Scientist: The target is nitrogen regulatory protein P-II from Cyanobacteriota: MKKITAIIRSHKLEEVKTTLINSGVIGLTVSDMRQFGRFKKQEILYRGAEYTIDFVNRIKLEIIVDEHQVSSLLDALVNSASTGEIGDGKIFISPINEIVRIRTGETNIEAI

The starting minibinder is: GSIDDLSPDEQEALFDVLEDFIDNNPGEEPTYTSPLRYGLEQERKNPRSKTVRTMLAAMKKLA

Structure prediction before any mutation:
Amino acid sequence: MKKITAIIRSHKLEEVKTTLINSGVIGLTVSDMRQFGRFKKQEILYRGAEYTIDFVNRIKLEIIVDEHQVSSLLDALVNSASTGEIGDGKIFISPINEIVRIRTGETNIEAI
Amino acid sequence: GSIDDLSPDEQEALFDVLEDFIDNNPGEEPTYTSPLRYGLEQERKNPRSKTVRTMLAAMKKLA
């Protein structure tokens, strides 16, 4: 099992969601997220003031998939989420070693 | 200048290019100069990028 995590532009959510549904994805987790960044105002201050960018809205999508689906879903995600500009986001692919159903304590494939 | 003087679009473009700088330059400290130099490099590679132009305009306001 793999987890696909995609951080995308907020205005791309509906296009990406439609593409994933058309690719056979039954359920996905959607989160609103905020990102911040900082950089120093000057290079040589050992404790210098920083510019802080507190508030950039993005969407995080999470799906759990079989390993053989990963390649086609990545293609679908990239094609539907991309604008070609810096800031289009990133996709993370993570192994899932164990899943536990909270209701029953069942583990692994039986918990799905 | 101050981040508060930037429009929402300028703040987003600045964040986007800053994130791209960090991803492509792991371990390099983000100061005023390093993201600015990176943005100028990206402008040379893609002169039509609105994101990079907006970021460079934002950096100018902060200077």

Colleague: Every structure and outcome here is a computed prediction, not a laboratory measurement.

Scientist: Take the binder mutations G to F at position 1, T to Y at 33 and V to F at 52. T33 hydrogen-bonds to target E43, while G1 and V52 only graze target Y51 and I86, respectively. What happens?

Colleague: This variant is predicted to impair binding greatly, leaving the starting design as the baseline. No reliable pose emerges. Three added aromatic rings may be hard to accommodate, but none can be singled out.

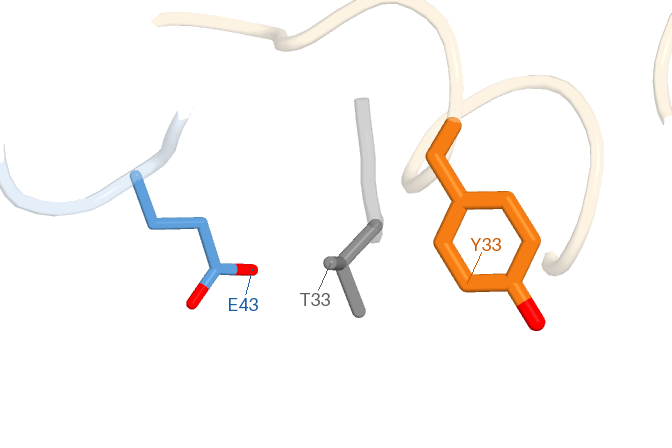
T to Y at position 33 near target E43, overlaid on the earlier design's pose, with the old side chain gray, the new orange and target residues blue. Each close-up shows one of several predicted models, with close polar atoms joined by dashes; the text counts only contacts that most of the models share.

Scientist: What about L to Q at position 18? The leucine rests against target G37 and F39.

Colleague: That is predicted to impair binding. Glutamine keeps F39 but loses G37, and binder L14 and P30 lose packing too. A polar amide probably suits this hydrophobic patch poorly.

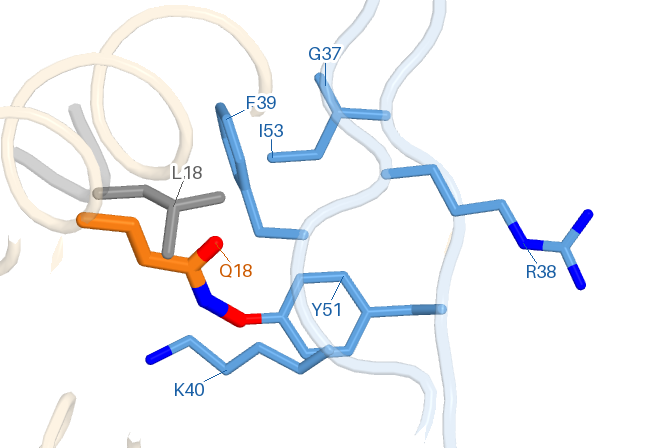
L to Q at position 18, with target G37, R38 and F39.

Scientist: And D to F at position 16? The aspartate forms a salt bridge with target R58 and touches I86 and G87.

Colleague: The mutation is predicted to improve binding and joins the baseline. The ring lies against target V56, R58, I86 and G87, while binder E19 replaces E12 as a partner for R58. The likely gain is more nonpolar surface covered with the arginine still paired.

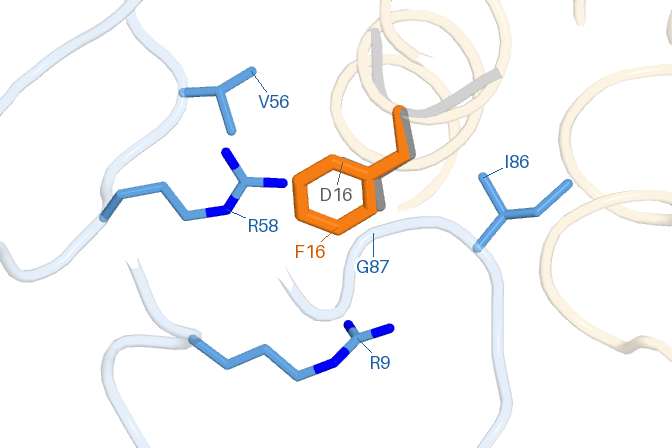
D to F at position 16, with target V56, R58, I86 and G87.

Scientist: Consider V to M at position 17 with K to N at 50. V17 brushes target I86, and K50 makes a backbone hydrogen bond to target E85.

Colleague: Together they are predicted to impair binding severely. M17 packs against I86 and N50 keeps the bond, though binder M59 leaves target F39. These contacts don't explain so large a drop.

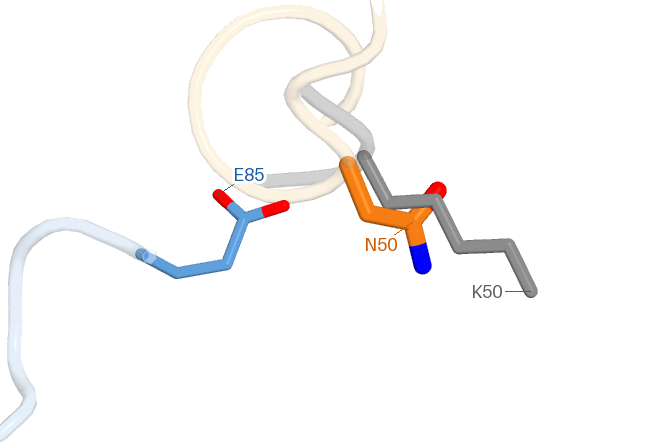
K to N at position 50, with target E85.

Scientist: How about I to T at position 3, P to L at 35 and Q to I at 42? The old residues touch target Y51, F39 and I86, respectively.

Colleague: The trio is predicted to improve binding, so all three carry forward. Each keeps its partner, and T3 adds packing and a hydrogen bond to the backbone of target T52. Anchoring that strand may help, though the variant doesn't separate the mutations.

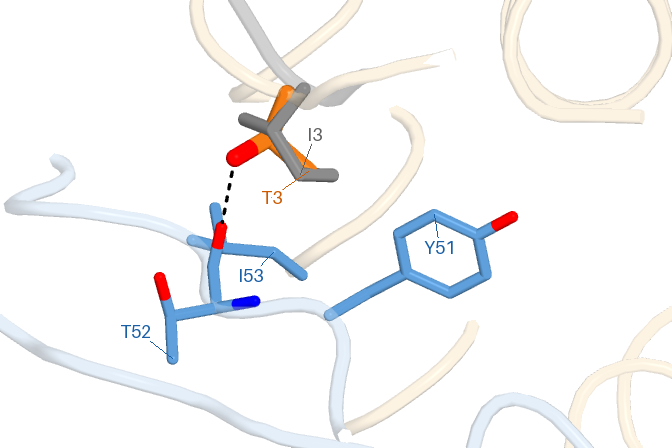
I to T at position 3, with target Y51, T52 and I53.

Scientist: What does L to Y at position 62 do? The leucine packs against target Y51 and makes a backbone hydrogen bond to it.

Colleague: Tyrosine is predicted to impair binding. It still touches Y51, but the bond disappears, and binder T3 and L18 lose packing. The larger ring may nudge its neighbors out of place.

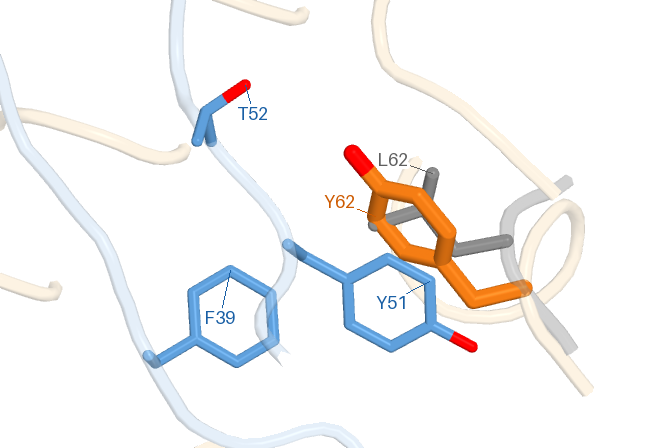
L to Y at position 62, with target F39, Y51 and T52.

Scientist: Take S to N at position 2 with Q to R at 11. S2 has no lasting contact, and Q11 skims target I53, D54 and V56.

Colleague: This pair is predicted to improve binding, and both enter the baseline. N2 hydrogen-bonds to the backbone of target E50 and T52 and lies against Y51, while R11 stays peripheral. The new bonds are a plausible cause, but R11 could contribute.

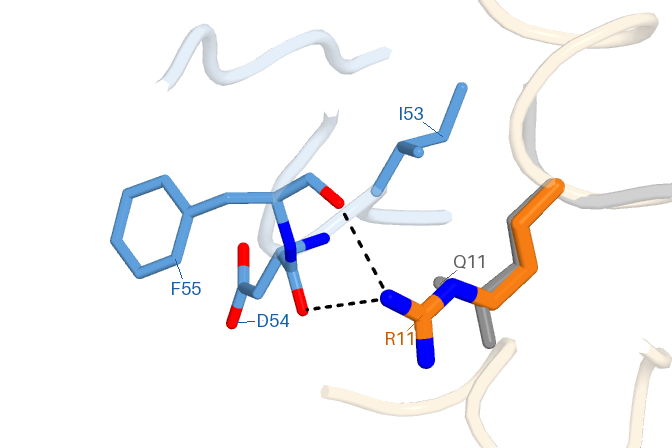
Q to R at position 11, with target I53, D54 and F55.

Scientist: Then what about N to L at position 2, where the asparagine makes those bonds?

Colleague: On its own, that is predicted to impair binding. Leucine only brushes target Y51. It is about asparagine's size but has no side-chain amide, which suggests the hydrogen bonds matter.

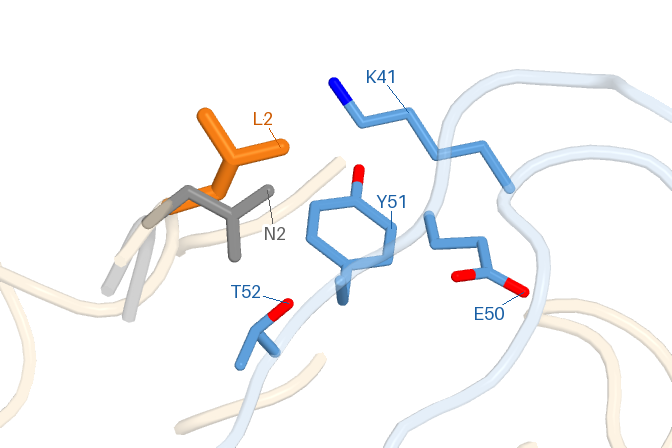
N to L at position 2, with target E50, Y51 and T52.

Scientist: Suppose we have T to I at position 3, R to Q at 11 and F to D at 16. T3 bonds to target T52, R11 skims target I53 through V56, and F16 covers target V56, R58, I86 and G87.

Colleague: These reversions are predicted to impair binding sharply. D16 pairs with target R9 and R58 but loses V56. I3 lacks the T52 bond, and binder N2 loses its hold too. The new salt bridges apparently cannot make up for those losses.

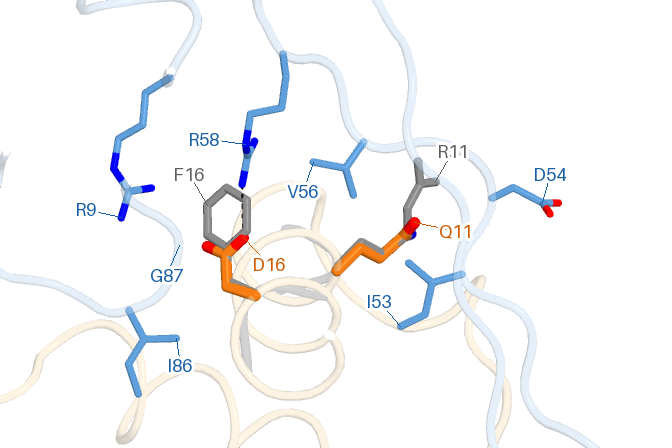
F to D at position 16 and R to Q at 11, with target R9, D54, V56 and R58.

Scientist: What about E to M at position 12, E to K at 19 and L to R at 62? E12 grazes target V56, E19 pairs with target R58, and L62 holds target Y51.

Colleague: The combination is predicted to impair binding greatly, and no dependable pose is found. Lysine could repel R58, and arginine may fit the leucine's spot badly, but neither is tested alone.

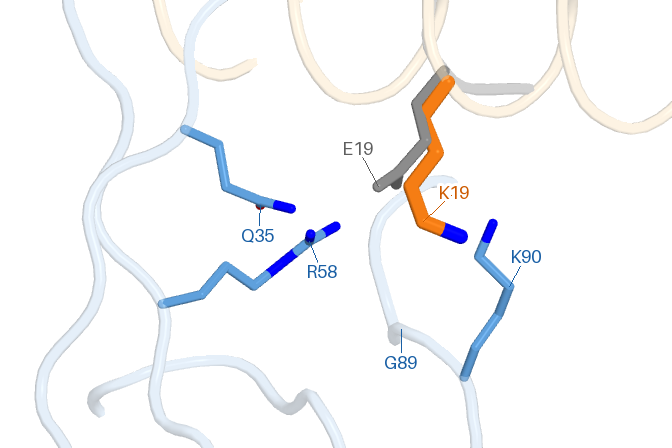
E to K at position 19, overlaid on the earlier design's pose, with target Q35, R58 and K90.

Scientist: And D to E at position 4, L to M at 14 and R to E at 48? L14 sits against target F39 and I53, while D4 and R48 lightly touch target D54 and E85, respectively.

Colleague: They are predicted to impair binding. M14 keeps both partners, E4 has no stable contact, and E48 stays near E85. Binder N2 loses its hydrogen bonds and F15 leaves target I53, so a shifted fit may be responsible.

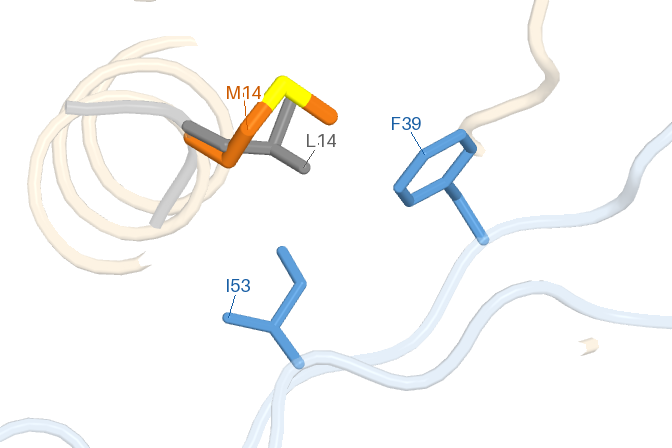
L to M at position 14, with target F39 and I53.

Scientist: How does F to L at position 16 fare? The ring spans target V56, R58, I86 and G87.

Colleague: Leucine is predicted to impair binding. It retains only G87, so being hydrophobic seems insufficient without the ring's reach.

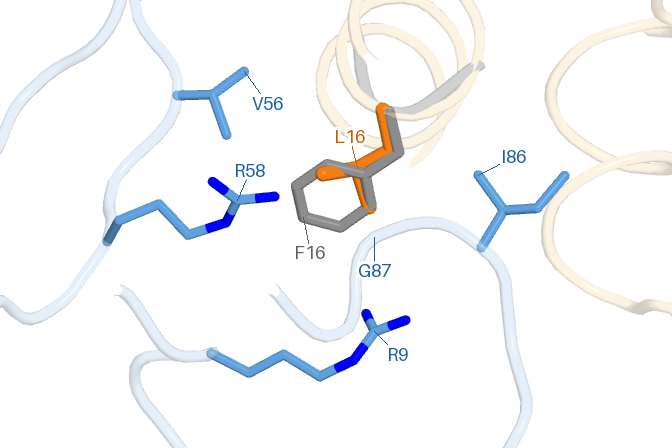
F to L at position 16, with target V56, R58, I86 and G87.

Scientist: What about L to F at position 62, where the leucine packs against and bonds to target Y51?

Colleague: This is predicted to impair binding. F62 touches target F39 and Y51 but loses the backbone bond, and binder N2 and T3 come off Y51. As with tyrosine, an aromatic ring here seems to disturb the binder's N-terminal contacts.

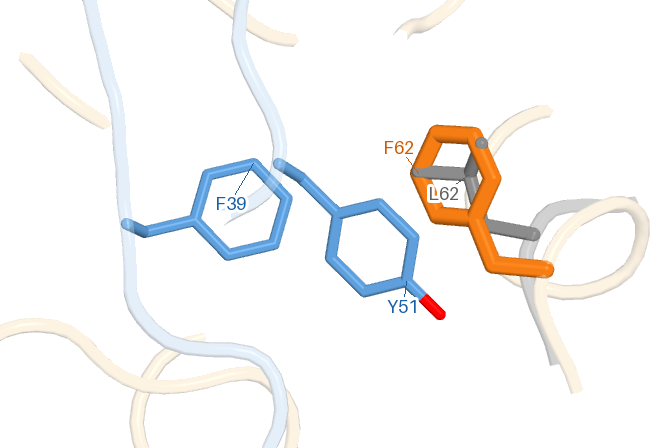
L to F at position 62, with target F39 and Y51.

Scientist: Consider N to Q at position 2 with T to R at 3. Both old residues touch target Y51 and bond to the neighboring backbone.

Colleague: The variant is predicted to impair binding. Q2 makes no lasting contact, and R3 merely leans on target T52. Longer side chains probably cannot place their polar groups where the short ones do.

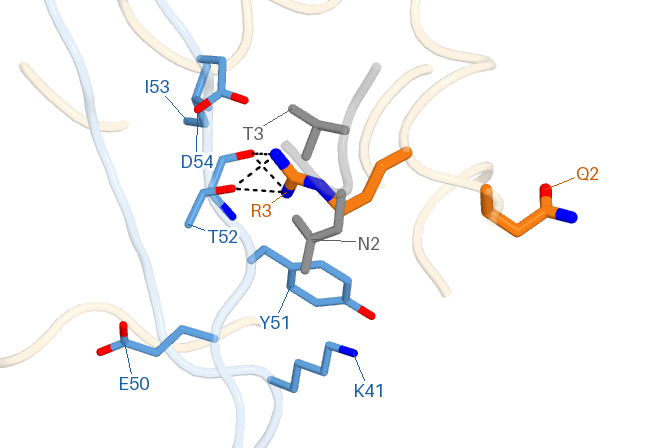
N to Q at position 2 and T to R at 3, with target E50, Y51 and T52.

Scientist: And I to E at position 42? The isoleucine touches target I86.

Colleague: Predicted binding is essentially unchanged, and the baseline keeps isoleucine. Glutamate also rests against I86, so this position appears tolerant.

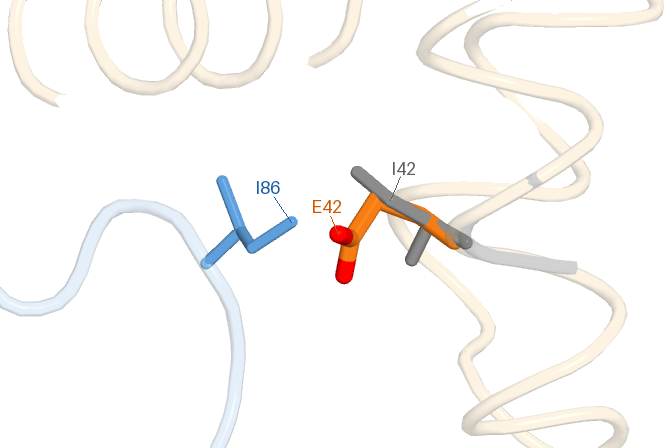
I to E at position 42, with target I86.

Scientist: What about R to Q at position 11, F to D at 16 and I to Q at 42? R11 skims target I53 through V56, F16 covers the patch around target R58, and I42 touches target I86.

Colleague: These are predicted to impair binding. Q11 stays peripheral and Q42 keeps I86. D16 again pairs with target R9 and R58 but loses V56, and binder E19 loses its salt bridge. The drop is smaller than when positions 11 and 16 revert alongside position 3, hinting that T3 matters.

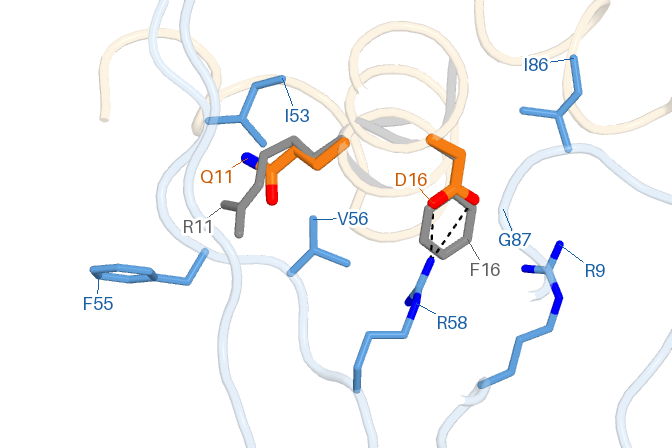
F to D at position 16 and R to Q at 11, with target R9, V56, R58 and I86.

Scientist: Which design is best overall?

Colleague: The baseline carrying N2, T3, R11, F16, L35 and I42. It has a confidently modelled interface and is predicted to bind far better than the start.

Its sequence is: GNTDDLSPDEREALFFVLEDFIDNNPGEEPTYTSLLRYGLEIERKNPRSKTVRTMLAAMKKLA

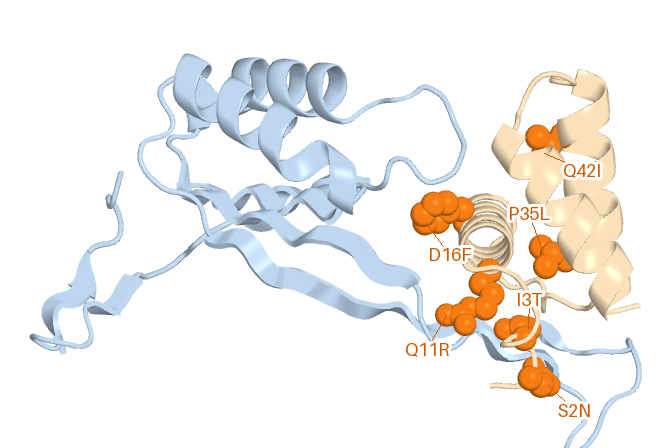
The final complex, with the target pale blue, the binder pale orange and side chains that differ from the start as orange spheres.

Scientist: So what does this target want from a binder?

Colleague: The predictions favor a hydrophobic helix face, with binder L14, F15 and L18 over target G37, F39 and I53, and an aromatic ring at 16 reaching V56, R58 and I86. Beside it, acidic E19 and D23 meet target R58 and K90. Short polar side chains at binder positions 2 and 3 bond to the backbone around target Y51, and leucine suits position 62.

Binder residues 29 to 32 hold the target around K40, and 49 to 51 hold target E85, though no single mutation tests either stretch. Position 42 looks flexible. The predictions disfavor glutamine at 18, leucine or aspartate at 16, aromatic rings at 62, and longer or nonpolar side chains at 2 and 3.